Fitting a helical minibinder to a bacterial (d)CMP kinase

The site on this (d)CMP kinase, from the bacterial candidate phyla, posed a mixed chemical problem. Arginines and lysines lay among acidic groups, glycine-rich loops and nonpolar patches, so a binder had to cover the greasy surface without leaving charges stranded beside it. All structures and changes in binding described here were predicted, not measured.

Target sequence: MKKRILTITGFPGSGKSSTAQGVARALGYEYFSAGDLFRKMAAARGLSVEEINFAAERQEEIDREVDRLLVELGKEKSDMVVDSRIAFHWIPDSFKVFLDLDPETAAERTFAHIQKEGRMSQAGSSVREVYEKTLKRKESEIKRYRNLYGIELGDKTRFDLVVDTKANDLERVIGMVLAAYKSWLDAPEQ

Starting binder, an 88-residue design with three helices: DAADLVDFLADAIDFAVDSAPSLGEALDDLVFIRSVLRELVEETDDPEFRRQLRKLIRRASRDIAITIALIRRERGDDDDDDDDRRRQ

Structure prediction before any mutation:
Amino acid sequence: MKKRILTITGFPGSGKSSTAQGVARALGYEYFSAGDLFRKMAAARGLSVEEINFAAERQEEIDREVDRLLVELGKEKSDMVVDSRIAFHWIPDSFKVFLDLDPETAAERTFAHIQKEGRMSQAGSSVREVYEKTLKRKESEIKRYRNLYGIELGDKTRFDLVVDTKANDLERVIGMVLAAYKSWLDAPEQ
Amino acid sequence: DAADLVDFLADAIDFAVDSAPSLGEALDDLVFIRSVLRELVEETDDPEFRRQLRKLIRRASRDIAITIALIRRERGDDDDDDDDRRRQ
């Protein structure tokens, strides 16, 4: 059964966050990021900086709680865009979008602002270090979700729309997502 | 450009809490990302870019606080459990 929910997945630097927010704004939908779900999990457990009476948690248990929140969110709400690497799996009745960008192009876009004149500032070198750590962690995440759930995060056949973000600027990507989403809503259930 | 960099750093903050294999590593990543954001704030003359960076600093700081709270509960429980489990 189709729901008025979009899930948007993509590698860091693919424009995922900007696309999801732009699509949500255009539809008048609520926007949720992966970080929002982490913070919602903390709130649901009564965590705050001032009032913590929380038992010890391993990362694996936190992942399971976020997954439960995704399932609940997909059952209880509509009219939302979910910016998450795994929401497409847990909200299967959503319109599932993958923003495709190779790592080399993502790096070029990220560093264009800070590599002017062929030199990298102190902050620019620090940003590159963040980027390199992010790529390394991506490999760990793929293995973890494979082991936990049998999910291949890179399997593009799981998605209703795959958008090449190298060939398309942000405004065009948003337009492509909106057009495909509206067609998907109007199409008979399959 | 500056929008792409902001987008990447926003993703990196969320990725740290989603992808780190431990809370300690998540904290290390978040603290480092926040320090990088602070360096960028100091380097830029663009007020809109600075405003966006400051929003990300607030986001990272909130996630740091949550991560520290989670770690403290783990360390406190471990220390208490070790002491209590001594055969007395």
């Amino acid at each position: 059964m189709k729901k008025r929910i979009l899930t948007i997945t993509g590698f860091p630097g693919s424009g995922k966050s900007s696309t999801a927010q732009g699509v949500a704004r255009a539809l008048g939908y609520e926007y949720f990021s992966a970080g929002d779900l982490f913070r919602k999990m903390a709130a649901a457990r009564g965590l705050s900086v001032e009032e913590i009476n929380f038992a010890a948690e391993r990362q694996e248990e936190i992942d399971r709680e976020v997954d439960r929140l995704l399932v609940e969110l997909g059952k209880e709400k509509s009219d939302m865009v979910v910016d998450s690497r795994i929401a497409f799996h847990w909200i299967p009745d959503s319109f599932k979008v993958f923003l495709d960008l190779d790592p080399e192009t993502a790096a070029e876009r990220t560093f264009a602002h800070i590599q002017k004149e062929g030199r990298m500032s102190q902050a620019g070198s620090s940003v590159r270090e963040v980027y390199e750590k992010t790529l390394k962690r991506k490999e760990s995440e793929i293995k973890r979700y494979r082991n936990l759930y049998g999910i291949e995060l890179g399997d593009k056949t799981r998605f209703d729309l795959v958008v090449d973000t190298k060939a398309n600027d942000l405004e065009r990507v948003i337009g492509m997502v909106l057009a495909a989403y509206k067609s998907w809503l109007d199409a008979p259930e399959q | 450009d500056a929008a792409d960099l902001v987008d990447f750093l926003a993703d990196a903050i969320d990725f740290a809490v989603d992808s780190a294999p431990s809370l300690g590593e998540a904290l290390d990543d978040l603290v480092f990302i926040r320090s990088v954001l602070r360096e960028l704030v100091e380097e830029t003359d663009d007020p809109e870019f600075r405003r966006q960076l400051r929003k990300l600093i607030r986001r990272a700081s909130r996630d740091i606080a949550i991560t520290i709270a989670l770690i403290r509960r783990e360390r406190g429980d471990d220390d208490d459990d070790d002491d209590d489990r001594r055969r007395q």

Each mutant was made from the best design so far, the incumbent, and compared with it. Every mutant carried two changes, so their separate effects could only be inferred.

The first mutant combined Asp18Glu in helix 1 with Leu70Tyr in helix 3. Asp18 had only grazed the target, while Leu70 lay against the target's Phe38 and Leu47. The pair came out ahead in the prediction and became the incumbent. Glu18 packed against the target's Ala34 and Arg85 and formed a salt bridge with the arginine, whereas Tyr70 made only glancing contact. The longer reach of glutamate offered a plausible explanation, though the tyrosine may have contributed.

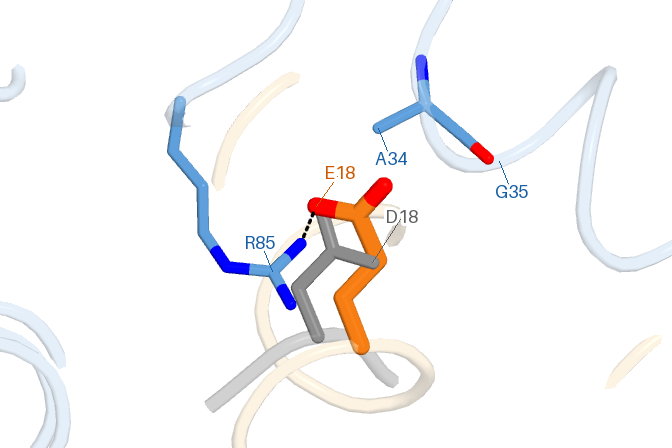
Asp18Glu beside the target's Ala34, Gly35 and Arg85, with the old side chain gray, the new one orange and target residues blue. In every panel, a dashed line is a polar contact in that particular model; the discussion ignores those that don't recur across predictions.

Next came Phe8Trp and Val36Met. Phe8, in helix 1, sat among the target's Pro12, Thr110, Val130 and Tyr131, and Val36, in helix 2, touched its Ser126, Val127 and Val130. The calculation disfavored this mutant. Both larger residues kept those partners, and Trp8 also reached the target's Gly13 and Val127, but the binder's Leu5 lost Val127 and Glu18 traded its salt bridge for a hydrogen bond. The added bulk may have crowded a region that was already filled.

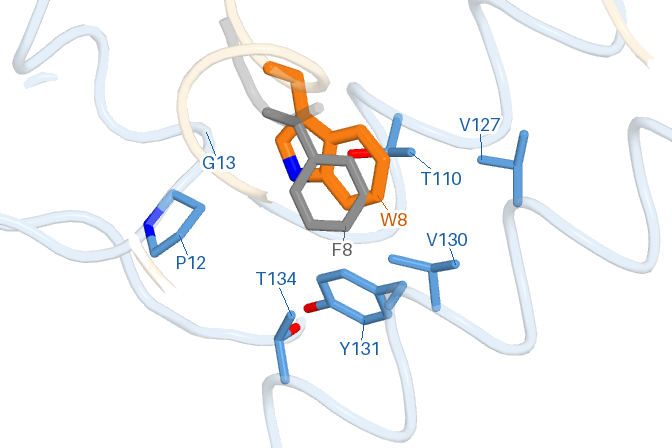
Phe8Trp among the target's Pro12, Thr110, Val130 and Tyr131.

Glu18Asp shortened the side chain paired with the target's Arg85, and Asp29Tyr removed a helix 2 salt bridge to its Arg137. The result was expected to be a weaker binder. Asp18 still reached Arg85 but lay near the like charge of the target's Glu141. Tyr29 gained packing and hydrogen bonds around the target's Lys133 and Thr134, yet the binder's Glu25 also lost its bridge to Arg137. Depriving that arginine of its acidic partners probably cost more than the ring supplied.

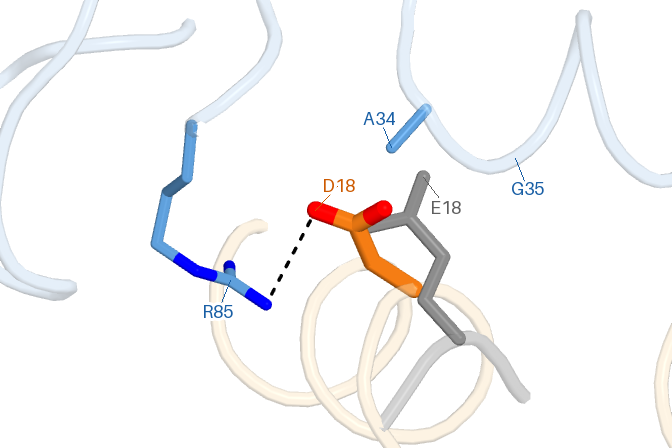
Glu18Asp near the target's Ala34, Gly35 and Arg85.

Phe8Met took the ring out of its nonpolar pocket, and Ser22Met replaced a loop residue that just brushed the target's Gln59. Together they were predicted to be harmful. Met8 touched the target's Gly13, Thr110 and Tyr131 but gave up Pro12 and Val130, and Met22 found nothing new. A flexible chain seemed to fill the pocket less well than a flat ring.

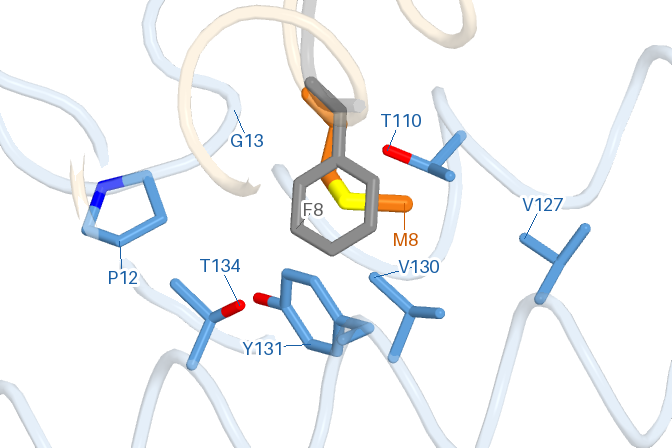
Phe8Met with the target's Pro12, Gly13, Thr110, Val130 and Tyr131.

In helix 2, Glu25Asp shortened an acid bridged to the target's Arg137, while Glu43Arg reversed the charge of a residue hydrogen-bonded to its Ser121 and the backbone of Ala123. The changes were predicted to be harmless, with no clear gain, and the incumbent stayed. Asp25 kept the bridge. Arg43 lay along the target's Arg119, Met120 and Gln122 and hydrogen-bonded to the glutamine, apparently exchanging one set of contacts for a comparable one.

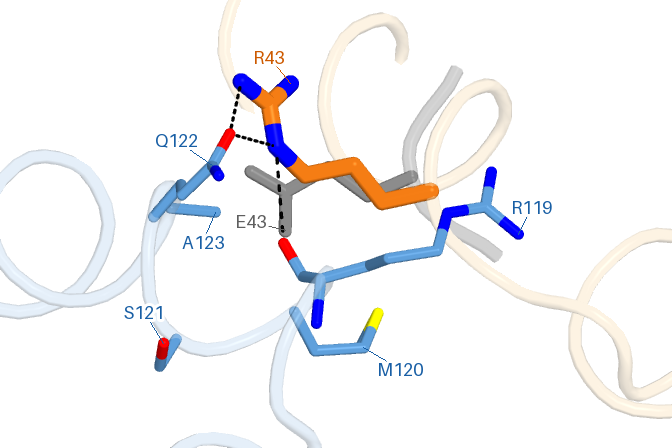
Glu43Arg beside the target's stretch from Arg119 to Ala123.

Phe8Arg placed a charge where the ring had met the target's Pro12 and Tyr131, and came with Asp77Ser at a helix 3 position lacking steady contact. This mutant fell far behind in the prediction. No bound arrangement could be modelled with confidence, so its contacts were unknown. The cost of burying a charge in a largely nonpolar pocket was the likeliest cause.

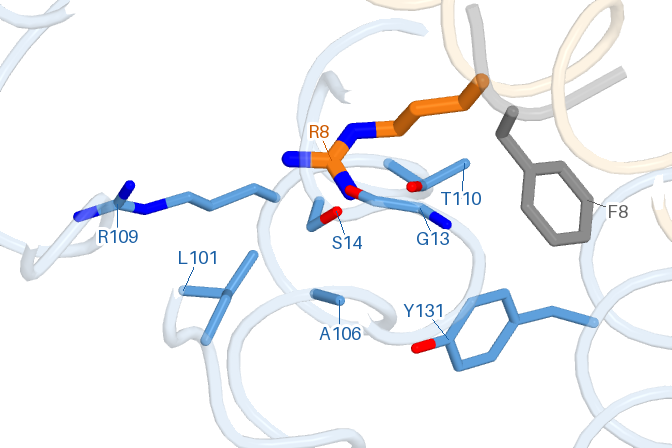
Phe8Arg with the target's Gly13, Arg109, Thr110 and Tyr131.

Glu18Ala removed the side chain that met the target's Ala34 and Arg85, while Asp77Thr altered a residue with no regular partner. The calculation put the mutant about level with the incumbent, which was retained. Ala18 made only a backbone hydrogen bond to the target's Gln59, and Thr77 stayed clear of the interface. The binder's Asp29 gained a bridge to the target's Lys133, which may have compensated, but the Arg85 bridge evidently was not essential.

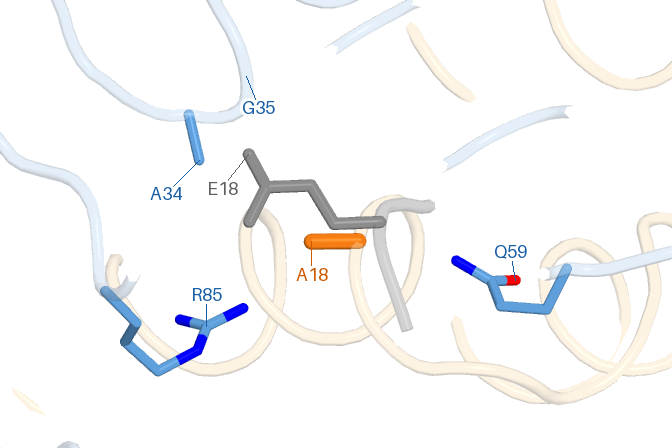
Glu18Ala near the target's Ala34, Gln59 and Arg85.

Phe8Leu, again in the pocket, was paired with Asp14Ala. The binder's Asp14 had hydrogen-bonded to the target's Ser33, touched Gly35 and formed a salt bridge with Arg39. The mutant was expected to be a much weaker binder. Leu8 held only the target's Thr110 and Tyr131, and Ala14 scarcely reached the surface. Helix 1 had lost both packing and polar contacts, which could account for the size of the drop.

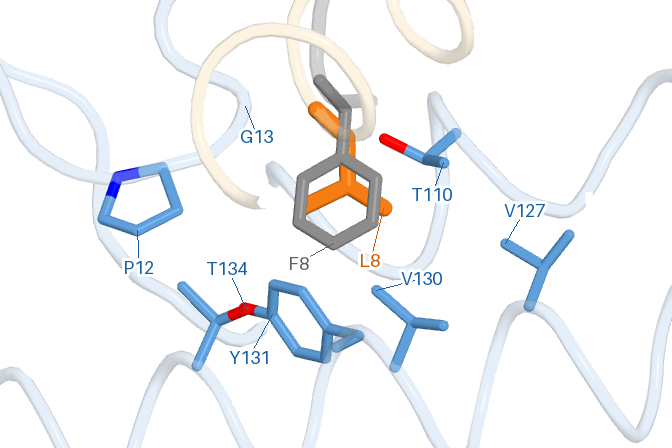
Phe8Leu among the target's Pro12, Thr110, Val130 and Tyr131.

Arg62Glu and Arg73Tyr both fell in helix 3. Arg62 had pressed against the like charge of the target's Arg39, and Arg73 had rested on its Val49 and Glu50. The calculation favored this mutant, and both changes were carried forward. Glu62 still packed on Arg39, although without a salt bridge, and Tyr73 settled on the target's Ala56. Relief of the repulsion between arginines was a reasonable explanation, but could not be separated from the effect of the new ring.

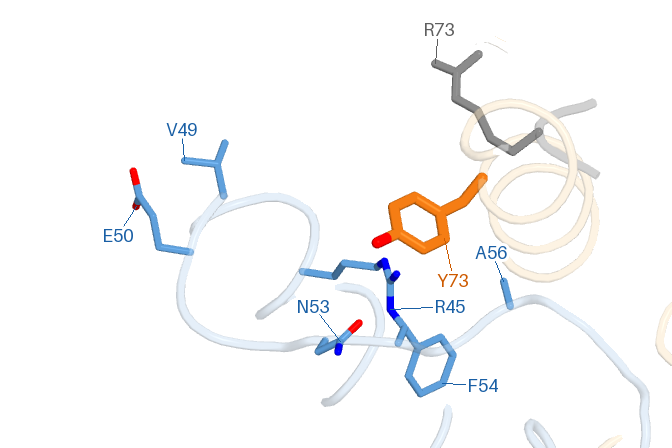
Arg73Tyr near the target's Val49, Glu50 and Ala56.

Glu62Ala and Asp63Glu then altered neighbors that both faced the target's Arg39, the former through packing and the latter through a salt bridge. They came out behind in the prediction. Ala62 no longer made steady contact, while Glu63 preserved the bridge. Arg39 may have preferred two nearby acids, or the longer side chain at 63 may have fitted less well.

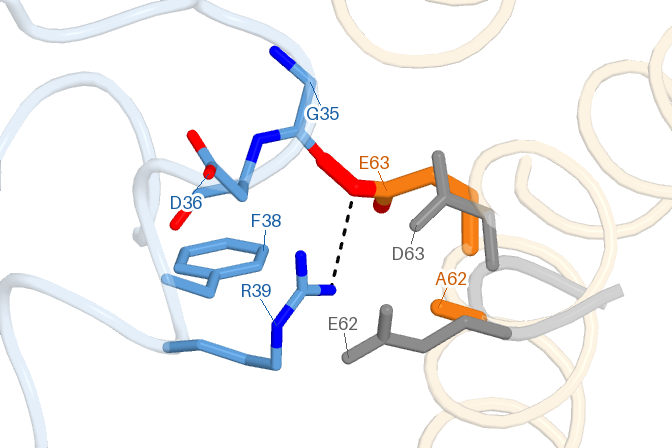
Glu62Ala and Asp63Glu beside the target's Phe38 and Arg39.

Asp63Glu, lengthening that same bridging acid, was also tried with Glu18Gln. In this incumbent, Glu18 packed on the target's Ala34, Ser84 and Arg85 and hydrogen-bonded to Ser84 and the Arg85 backbone. The combination was predicted to be very harmful. Yet Gln18 still hydrogen-bonded to Arg85 and Glu63 still bridged to Arg39. The Ser84 contact disappeared, as did packing of the binder's Ile66 on the target's Ala42, but these losses hardly explained so large an effect, particularly as alanine had earlier been tolerated at 18.

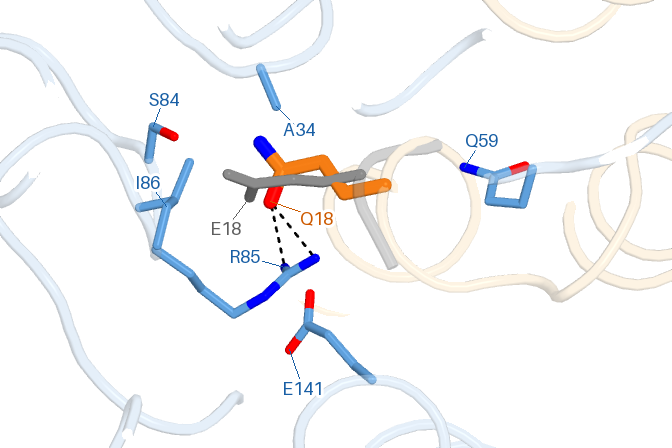
Glu18Gln with the target's Ala34, Gln59, Ser84 and Arg85.

Glu18Leu removed the carboxylate beside the target's Ser84 and Arg85, and Pro21Thr replaced a loop proline that rested on its Arg137. The calculation disfavored the pair. Leu18 retained only the target's Ala34, and Thr21 left Arg137 to skim Gln59. A bulky nonpolar group may have suited this polar spot poorly, and losing the proline may have loosened the loop.

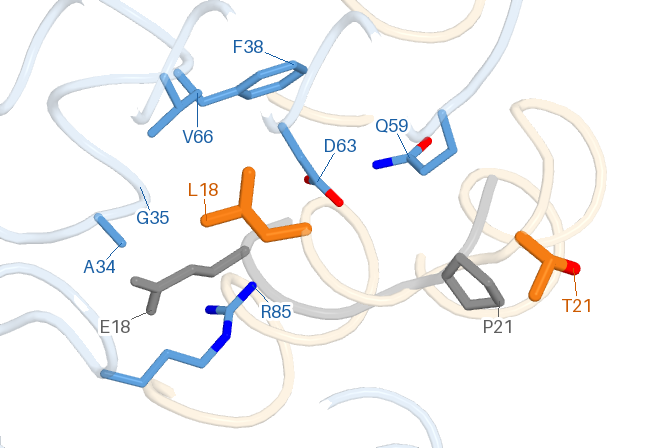
Glu18Leu and Pro21Thr near the target's Ala34, Gln59 and Arg85.

Another mutant joined Glu39Thr to Tyr70Trp. The binder's Glu39, in helix 2, had packed on the target's Ala123 and hydrogen-bonded to Ser126, and Tyr70 by then leaned on the target's Phe38. It was expected to be a weaker binder. Thr39 kept the packing but lost the hydrogen bond, presumably for lack of reach. Trp70 left Phe38 for the target's Met41, Arg45, Leu47 and Ile62, so its broader contact either failed to help or was outweighed.

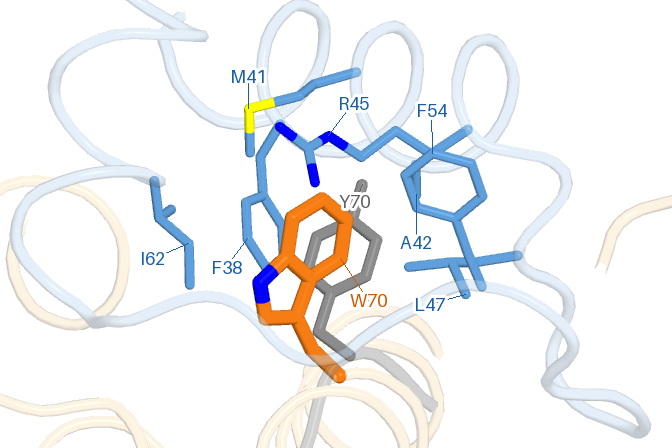
Tyr70Trp among the target's Phe38, Met41, Arg45, Leu47 and Ile62.

Glu39Ala cut that same partner of the target's Ser126 down to a methyl group, while Tyr73Ile replaced the ring on its Ala56. This mutant came out behind in the prediction. Ala39 still touched the target's Ala123, and Ile73 moved to its Phe54. Both mutants at binder position 39 had lost the Ser126 hydrogen bond, suggesting that it mattered, although neither tested it alone.

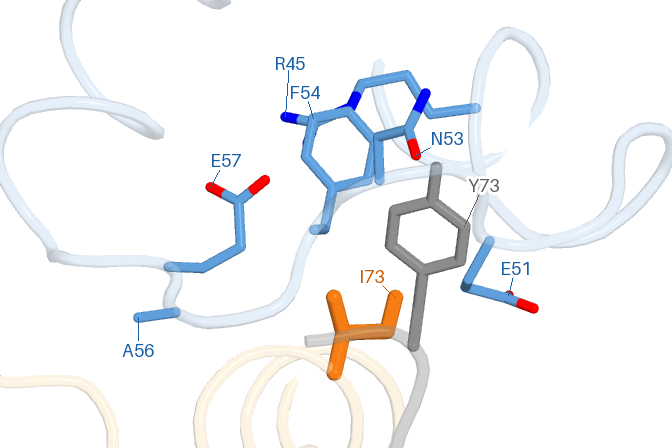
Tyr73Ile near the target's Asn53, Phe54 and Ala56.

Leu23Phe and Val36Ala enlarged one helix 2 residue and shrank another. Leu23 had touched the target's Ile62, and Val36 its Ser126, Val127 and Val130. The changes were predicted to be helpful, and the mutant became the incumbent. Phe23 remained on Ile62, while Ala36 kept only Ser126, so the contacts did not explain the gain. Alanine, a good helix former, may have let helix 2 sit more comfortably, or the ring may have covered Ile62 better.

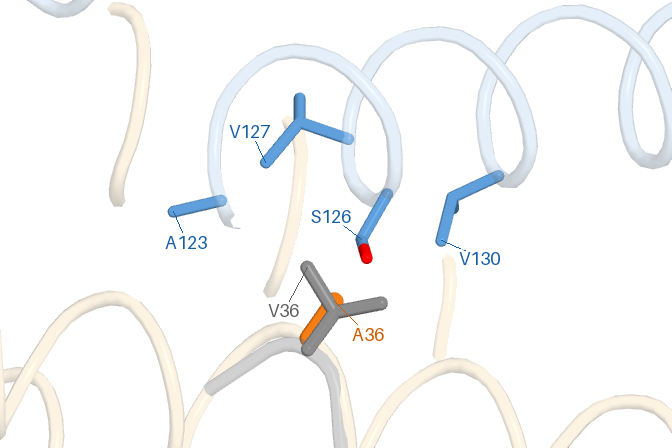
Val36Ala facing the target's Ala123, Ser126, Val127 and Val130.

Phe49Asn and Asp63Tyr both lay in helix 3, where Phe49 packed on the target's His113 and Asp63 touched its Phe38 and bridged to Arg39. The calculation disfavored them, leaving the incumbent in place. Asn49 made no steady contact, and Tyr63 lay on the target's Gly35 and Phe38 without the bridge. The tyrosine's packing probably could not repay the loss of both an aromatic contact and a charge pair.

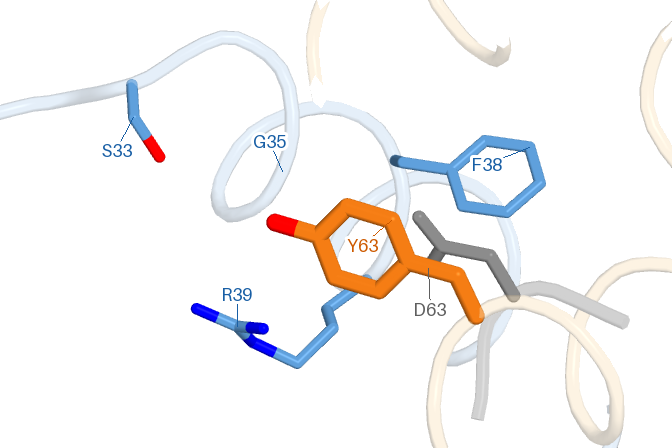
Asp63Tyr with the target's Ser33, Gly35, Phe38 and Arg39.

The best design overall carried Asp18Glu, Leu23Phe, Val36Ala, Arg62Glu, Leu70Tyr and Arg73Tyr. It came out far ahead of the start in the prediction, with a confidently modelled interface.

Final sequence: DAADLVDFLADAIDFAVESAPSFGEALDDLVFIRSALRELVEETDDPEFRRQLRKLIRRASEDIAITIAYIRYERGDDDDDDDDRRRQ

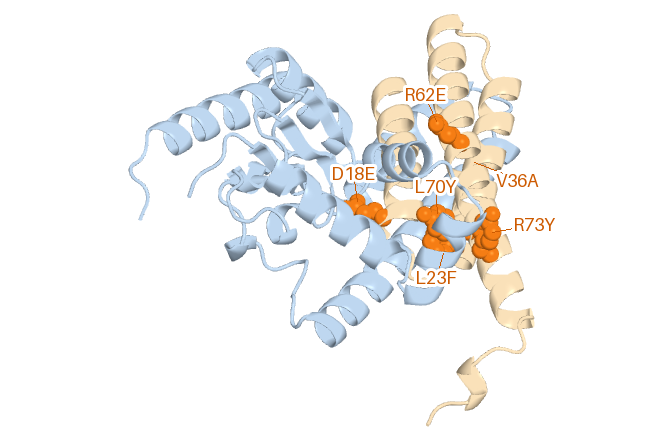
The final complex, with the target pale blue, the binder pale orange and the side chains that differ from the start shown as orange spheres.

The predictions favored a binder that set aromatic rings into the target's nonpolar patches and acids beside its basic residues. Binder position 8 appeared to need phenylalanine against the target's Pro12, Thr110, Val130 and Tyr131, since every mutant replacing it fared worse, albeit always with a second change. The binder's Phe15, Asp7 and Asp11 also held helix 1 to the target but went untested.

Favored designs offered Glu62 and Asp63 to the target's Arg39, acids at 25 and 29 to its Arg137, Asp14 to its Ser33 and Glu39 to its Ser126. They kept the binder's Pro21 and Phe49, and the best had Phe23, Tyr70 and Tyr73 with a small residue at 36. Glutamate suited position 18, although alanine was tolerated, and position 43 accepted either charge. The things to avoid, on the same paired evidence, were a charge in the Phe8 pocket, extra bulk at 8 and 36, an arginine at 62 facing the target's Arg39, and lengthening Asp63 or trading a salt bridge for a ring.